# Tuning a minibinder against spore photoproduct lyase

The starting design is a 94-residue minibinder that pairs its second strand with a strand of spore photoproduct lyase, a DNA repair enzyme from Bacillales. Every structure and binding verdict here comes from computation rather than experiment.

Target sequence: MKPFLPNLVYFEPGTSLFEERIEAAHKVARANYPLGFIVAPIYMHEGREEGYRELFERLYNVLKNTPLSNLSFELIQHRFTKPAKKVIQQRYPNTKPEMDGEKRKYKWGRYGIGKYVYQKDDAKVLEEMIKGYIYEYFPEVEMQYFT

Starting design: EAIREFLKFLQQENLLDPIKKGEIFILFNPHSNRVYIIFFPPGAFVDDLSSEDSRDLFLLQLLDFFDDDDDDDDSVVVIVADNDGDLFIFFFDD

The predicted pose of the binder on its target:
Amino acid sequence: MKPFLPNLVYFEPGTSLFEERIEAAHKVARANYPLGFIVAPIYMHEGREEGYRELFERLYNVLKNTPLSNLSFELIQHRFTKPAKKVIQQRYPNTKPEMDGEKRKYKWGRYGIGKYVYQKDDAKVLEEMIKGYIYEYFPEVEMQYFT
Amino acid sequence: EAIREFLKFLQQENLLDPIKKGEIFILFNPHSNRVYIIFFPPGAFVDDLSSEDSRDLFLLQLLDFFDDDDDDDDSVVVIVADNDGDLFIFFFDD
Repeated sequence: MKPFLPNLVYFEPGTSLFEERIEAAHKVARANYPLGFIVAPIYMHEGREEGYRELFERLYNVLKNTPLSNLSFELIQHRFTKPAKKVIQQRYPNTKPEMDGEKRKYKWGRYGIGKYVYQKDDAKVLEEMIKGYIYEYFPEVEMQYFT
Repeated sequence: EAIREFLKFLQQENLLDPIKKGEIFILFNPHSNRVYIIFFPPGAFVDDLSSEDSRDLFLLQLLDFFDDDDDDDDSVVVIVADNDGDLFIFFFDD
């Protein structure tokens, strides 16, 4: 058996949820809207390479026969504010994503609430990994952004 | 205007119901007409979350992204449903 990491097992979208999202993508494409996928949040965890590779492999397998021009990917690293962290920890004391501000880079937001994002080197590791999978499965993609 | 046409498209394609149930998450950029469908990557959240809790965590984290992003054409419409199925429309304008 090749299980995902424990976090992945608990949060992996069920097959029906993935199919619902793919059906929506097909409807969007048939209506001639330019299609984008948002993958969020992306975070550092053990086994991330296998999990994210599988996600893009599944996307490729269900989309390879669909004519998708002008496809884009928006990639969003895991981030948190102090208020969001407090609410999450209060409601879900066993939350698995790391939210230690001392391990993060502080980023000031436009509405006066700062956010904790990954340090530059960690964010670059995530970006290169994810973009590598996108280029492997979707080599014709013109637009992919990591933030 | 483009937002009105997009909302009509969602209704015509029966996409409002999956949005209300929290089964899909869709963003729309009214300037580029681009439609985004969101995939949560593996290992993102805790294991005992309901779809309601997953939507709340998504809103808490993803909305912060649009707060500090000032890239080109940053106007985004986020369409989500609360637990009663009422739709909220958020406009993010740069």

The binder's Val35, Ile37 and Phe39 form backbone hydrogen bonds along target residues Pro34 to Ala40, with their side chains against neighbouring helices. Its first two helices meet target Lys27 and Tyr33. On the other flank, a loop and the third helix reach target Pro41, Ile88 and Tyr92, followed by an acidic stretch near target Lys107 and Arg110. Each variant is compared with the parent, the best design up to that point.

## 1. I37T+A44H+L60H

Q: Would the I37T+A44H+L60H variant lose grip on the target?

A: Yes, its predicted grip loosens. The binder's Ile37 touches target Arg21, Ala24, Ala25, Leu35 and Phe37, while the smaller, polar threonine packs only against Ala25. His44 hydrogen-bonds to target Tyr43, but His60 gives up the leucine's contact with target Ala84, and the binder shifts. Lost nonpolar packing is a plausible cause, though no single swap can be blamed.

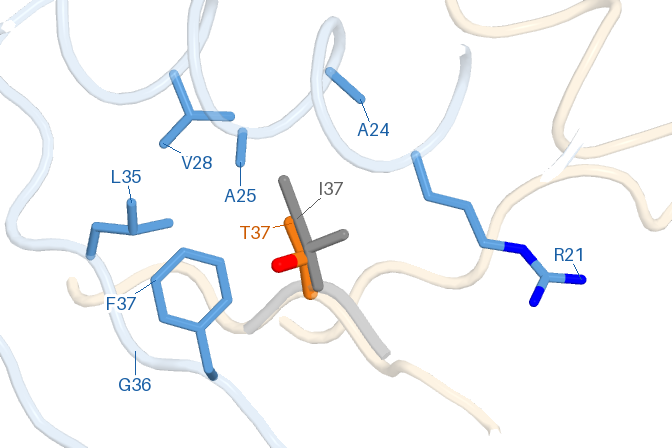
I37T near target Arg21, Ala25 and Phe37, with the old side chain gray, the new one orange and target residues blue. Here and below, any dashes link polar atoms that lie close in one sampled model; a bond that most other predictions lack is treated as absent in the text.

## 2. P41D

Q: How should P41D rank against the parent?

A: Above it in predicted binding, so it becomes the parent. The binder's Pro41, just past the paired strand, rests on target Val39, Ala40, Pro41 and Tyr52, whereas aspartate only grazes Ala40. Binder Phe66 gains contact with target Ile38, but other packing is lost, so the contacts do not explain the gain. Removing proline's rigid ring may let the loop settle differently.

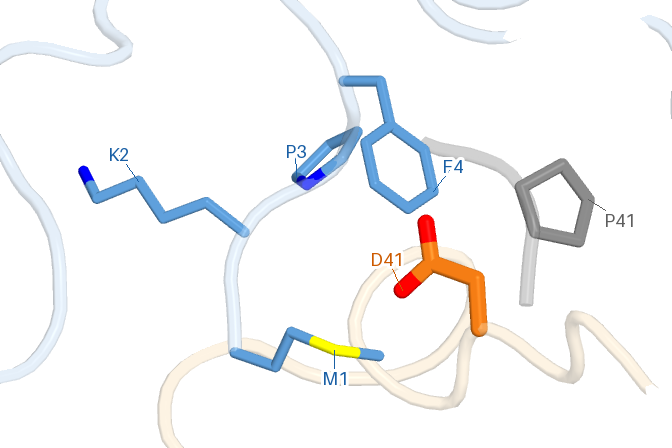
P41D near target Met1, Lys2, Pro3 and Phe4, with the old binder laid onto the new pose.

## 3. I37N

Q: What is the expected effect of I37N?

A: It is expected to diminish binding. Asparagine keeps the strand pairing and the contact with target Phe37, and hydrogen-bonds to the backbone of target Arg21. However, it loses isoleucine's packing against that helix at Arg21, Ala24 and Ala25. This lone swap suggests that a polar bond is poor compensation for a snug hydrocarbon fit here.

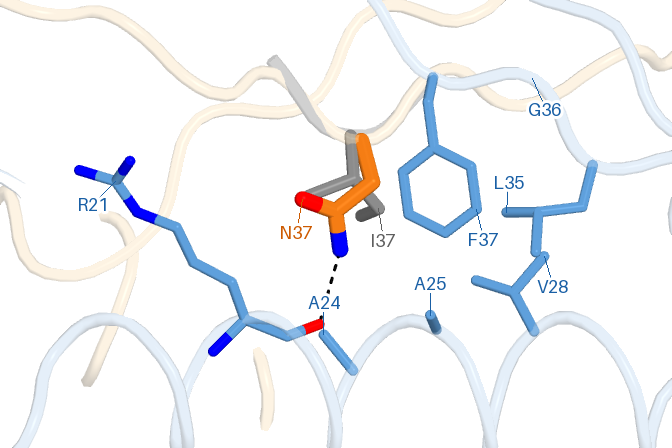
I37N beside target Arg21, Ala24, Ala25 and Phe37.

## 4. D41E

Q: Could D41E weaken the interaction?

A: Unlikely; predicted binding stays similar, and the parent keeps Asp41. The longer glutamate reaches target Phe11 and forms a backbone hydrogen bond with target Ala40, which aspartate only brushes. These additions bring no clear benefit, so the position seems to accept either acid.

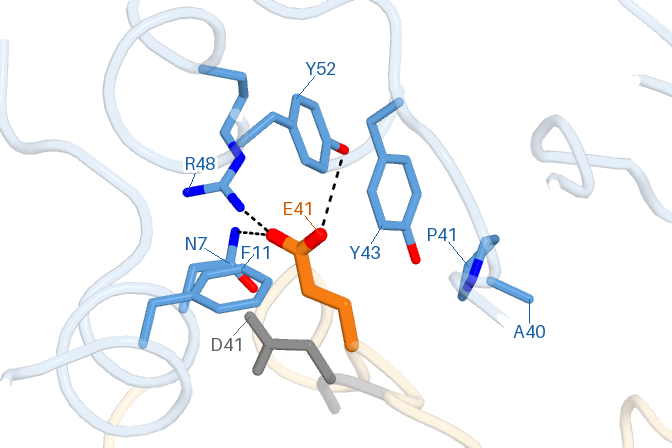
D41E among target Phe11, Ala40, Pro41 and Arg48.

## 5. D53E+D67R+D69K

Q: Would D53E+D67R+D69K be worth keeping?

A: Not especially; computed binding barely changes, and the parent stays. Binder Lys69 forms a salt bridge with target Glu74, but lengthening Asp53 to glutamate loses one with target Arg91. Position 67 moves from target Arg110 and Tyr111 to Ile113, while binder Asp68 pairs with target Lys115. Gains and losses may cancel.

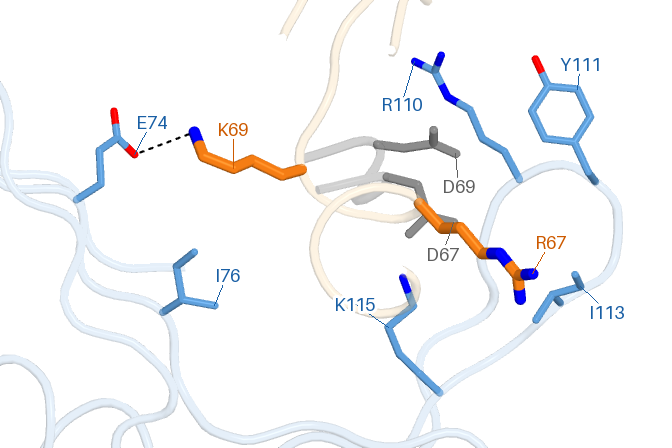
D67R and D69K near target Glu74, Arg110, Tyr111 and Ile113.

## 6. E23V+I24D+I37H

Q: Should E23V+I24D+I37H go into an affinity-maturation round?

A: No; it is predicted to undermine binding. Binder Val23 removes a negative charge close to target Glu20, but Asp24 introduces another nearby and loses isoleucine's packing on target Glu20 and Arg21. His37 retains target Ala24, Ala25 and Phe37 but no longer packs on Arg21. Poorer coverage of this helix may outweigh any relief from charge repulsion.

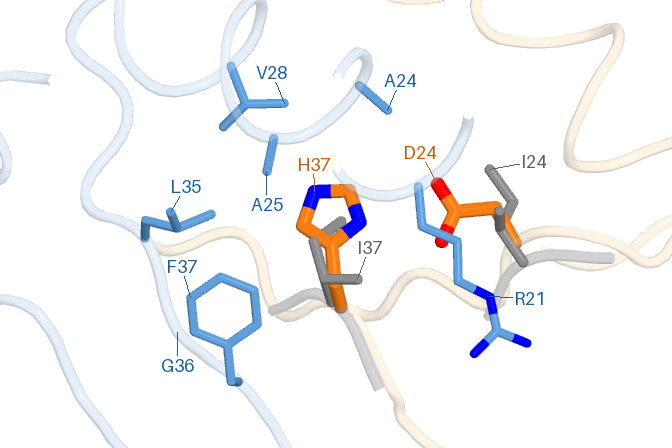
I37H and I24D by target Arg21, Ala24, Ala25 and Phe37.

## 7. E13L+D41Q+Q61E

Q: If E13L+D41Q+Q61E were made, would its hold loosen?

A: Yes, by a large margin in the prediction. Binder Leu13 still touches target Lys27 but cannot keep glutamate's salt bridge with target Arg30. Gln41 gains hydrogen bonds to the backbone at target Asn7 and Ala40, and position 61 remains marginal. The unchanged binder Phe45 loses target Pro41, His78 and its backbone bond to Lys96. Dislodging that loop may be costly, though which swap does it is unclear.

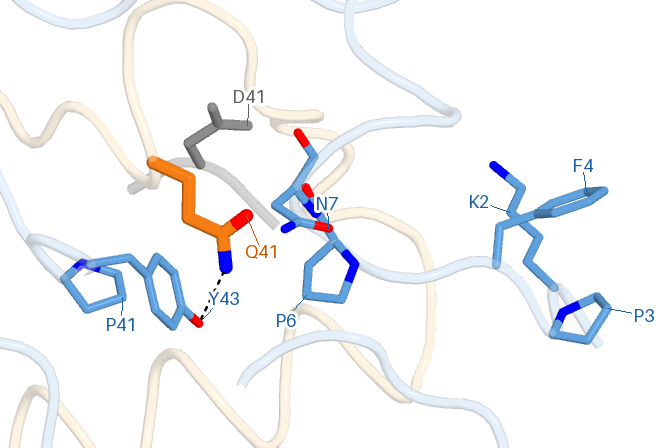
D41Q near target Phe4, Pro6, Asn7 and Pro41.

## 8. F45Y+Q61E+D69R

Q: Where should F45Y+Q61E+D69R rank against the parent?

A: Higher in predicted binding, and all three swaps carry forward. Binder Tyr45 keeps phenylalanine's contacts with target Pro41, His78, Lys96 and Pro97, adding packing on Ile88 and a hydrogen bond involving the backbone at Thr95. Arg69 replaces a barely engaged aspartate and bridges to target Glu74, while Glu61 stays marginal. The ring and the charge pair are both plausible contributors, although Lys69 made the same bridge in a variant with no net gain.

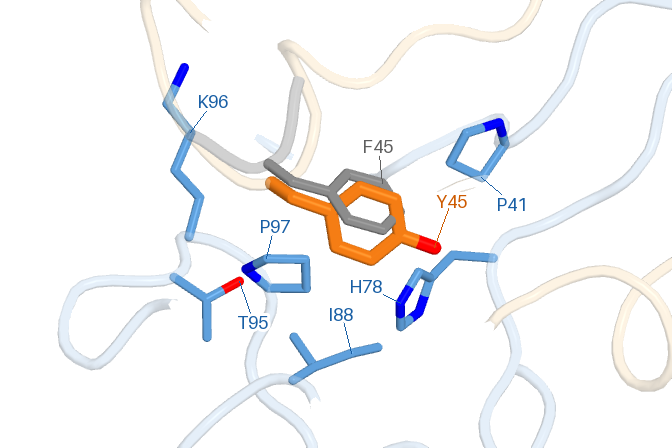
F45Y among target Pro41, His78, Ile88, Thr95 and Pro97.

## 9. D47S+F65E+D93N

Q: What should we expect from D47S+F65E+D93N?

A: Weaker predicted binding. The binder's Phe65 lies against target Ala40, Pro41, Ile76 and Arg79, whereas glutamate only skims Arg79 and Lys115. Ser47 reduces a salt bridge with target Lys96 to a hydrogen bond, and position 93 makes little contact either way. Vacating a largely nonpolar patch probably hurts, and the lost charge pair may too.

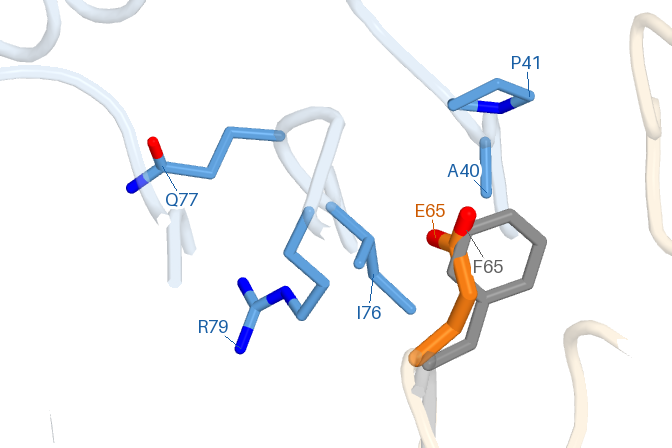
F65E beside target Ala40, Pro41, Ile76 and Arg79.

## 10. A44S

Q: Could A44S weaken the interaction?

A: Yes, the prediction is that it does. The binder's Ala44 nestles against target Pro41 and Tyr43, while serine makes only glancing contacts with Tyr43, Arg48, Lys96 and Pro97. Farther away, binder Arg34 and Phe39 lose some packing, though Asp67 gains hydrogen bonds. Even an added hydroxyl seems enough to unsettle this close fit.

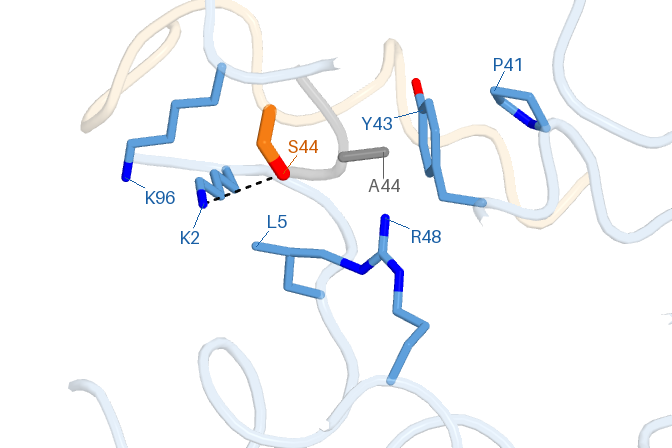
A44S near target Pro41, Tyr43, Arg48 and Lys96.

## 11. F65V

Q: If F65V were adopted, would it be worth keeping?

A: No, modelled binding declines. Valine still touches target Ile76 but falls short of Ala40, Pro41 and Arg79, and binder Tyr45 also loses target Pro41. New polar contacts with target Arg91 and Tyr92 do not make up the difference. Since valine is also hydrophobic, the site apparently needs the ring's size and reach.

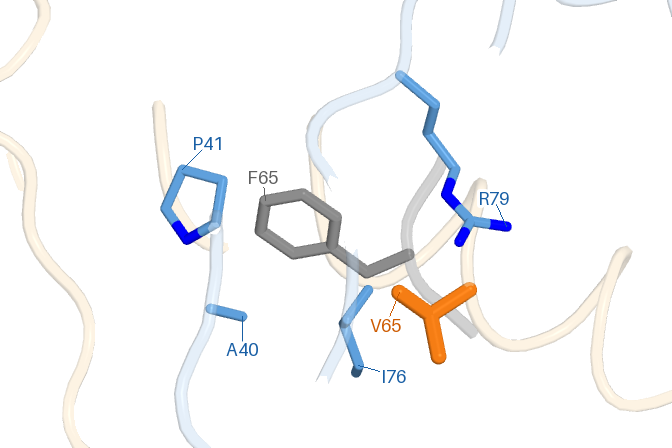
F65V facing target Ala40, Pro41, Ile76 and Arg79.

## 12. F6M+D74E+D94A

Q: Does F6M+D74E+D94A belong in an affinity-maturation round?

A: Yes; it is predicted to boost binding and becomes the parent. Binder Met6 touches target Tyr33 more lightly than phenylalanine, Ala94 gives up a salt bridge with target Arg110, and position 74 has no lasting contact as either acid. Binder Phe92 does gain packing on target Tyr111, but the contacts leave the improvement largely unexplained.

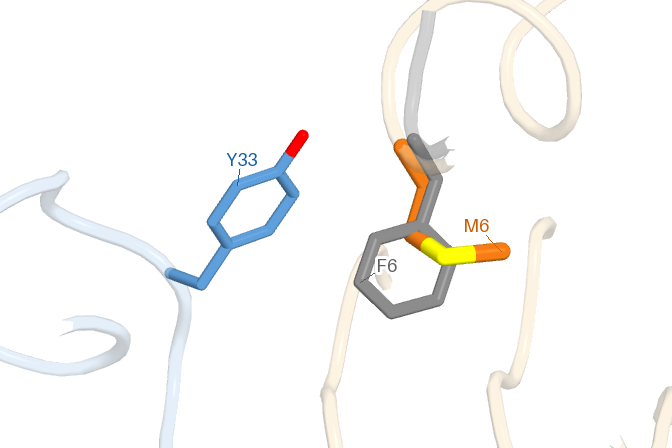
F6M next to target Tyr33.

## 13. Y36M+Y45S+L49M

Q: Would Y36M+Y45S+L49M lose grip on the target?

A: Yes, its predicted grip loosens sharply. Binder Met36 preserves tyrosine's strand contacts and adds target Glu74, while Met49 keeps leucine's contact with target Tyr92. Ser45, however, loses the ring's packing on target Pro41, His78 and Pro97, along with the backbone bond to Lys96. That makes Y45S the likeliest cause, although it is not tested alone.

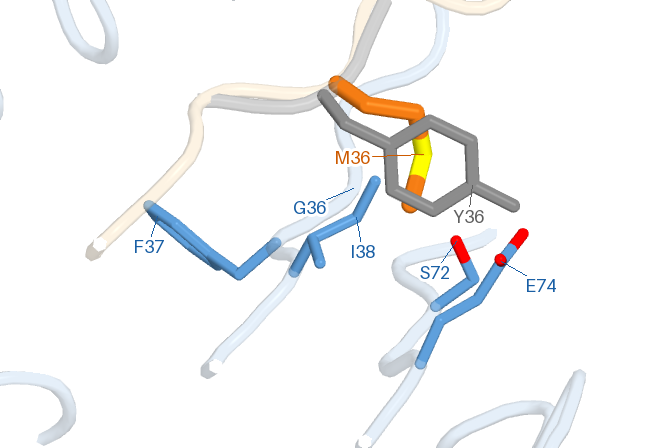
Y36M over target Gly36, Phe37, Ile38 and Glu74.

## 14. L27A+I37Y+L60V

Q: How should L27A+I37Y+L60V rank against the parent?

A: Far below it in predicted binding. Binder Ala27 no longer reaches target Ile38. Tyr37 keeps the strand pairing but trades target Ala25 for Ile22, while Val60 adds target Ala84 and Ile88 to the existing Val87 contact. A gap over the strand and a bulky ring in isoleucine's place could both contribute.

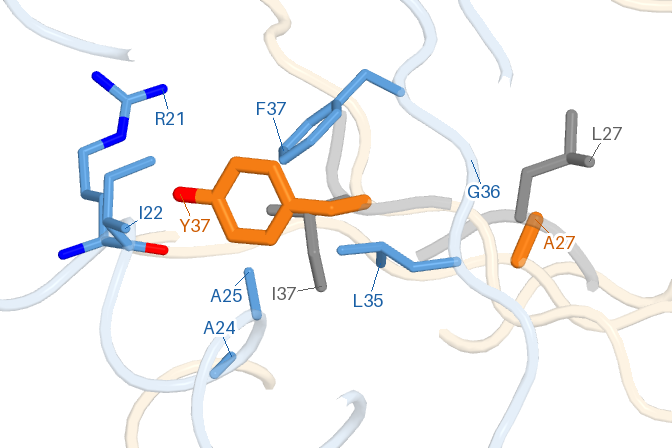
I37Y and L27A near target Arg21, Ile22, Ala25 and Phe37.

## 15. V35I+F39V+D68Y

Q: What is the expected effect of V35I+F39V+D68Y?

A: It is expected to diminish binding greatly. Binder Ile35 keeps valine's contacts. Phe39 sits among target Phe18, Arg21, Phe37, Val39, Leu55 and Leu59, but its valine replacement packs only on Phe37 and Leu55. Tyr68 exchanges a salt bridge with target Lys107 for packing on Arg79, Lys107 and Lys115, and the binder shifts. An underfilled hydrophobic pocket is a likely reason, perhaps compounded by the lost charge pair.

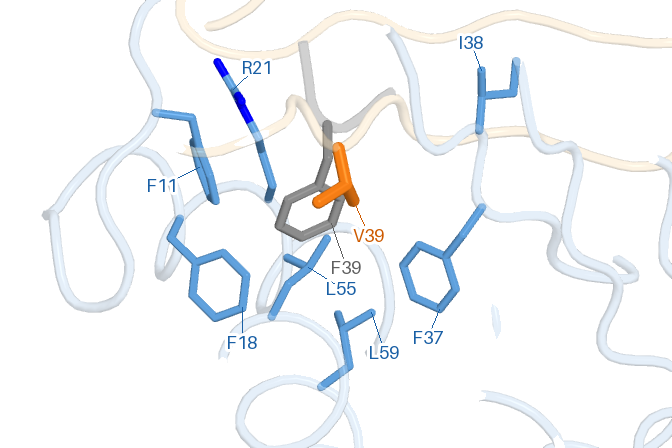
F39V among target Phe18, Arg21, Phe37, Leu55 and Leu59.

## What this target wants

The best design is variant 12, carrying F6M+P41D+F45Y+Q61E+D69R+D74E+D94A. Its predicted binding is far better than the start's, and its interface is modelled with confidence.

Final design: EAIREMLKFLQQENLLDPIKKGEIFILFNPHSNRVYIIFFDPGAYVDDLSSEDSRDLFLLELLDFFDDRDDDDESVVVIVADNDGDLFIFFFDA

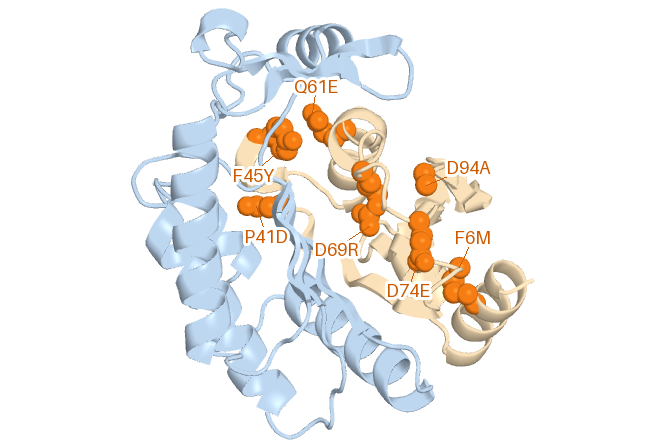
The final complex, with the target pale blue, the binder pale orange and side chains that differ from the start as orange spheres.

The predictions favor strand pairing along target Pro34 to Ala40, backed by well-fitted hydrophobic side chains. Binder position 37 does best with isoleucine against target Arg21, Ala24, Ala25 and Phe37. Aromatic rings are favored at 39, in the pocket by target Phe18 and Leu59; at 45, against target His78 and Pro97; and at 65, over target Pro41 and Ile76. The evidence is firmest at 37 and 65, where swaps are tested alone.

In the binder's loop, the predictions prefer alanine to serine at 44 and an acid to proline at 41, where the final Asp41 pairs with target Arg48. Binder Asp47, Asp68 and Arg69 complement target Lys96, Lys107 and Glu74, though their individual worth is untested.

The changes to avoid are shrinking those rings and putting polar or bulky residues at 37. Intact backbone pairing and extra hydrogen bonds do not appear to compensate for lost side-chain fit.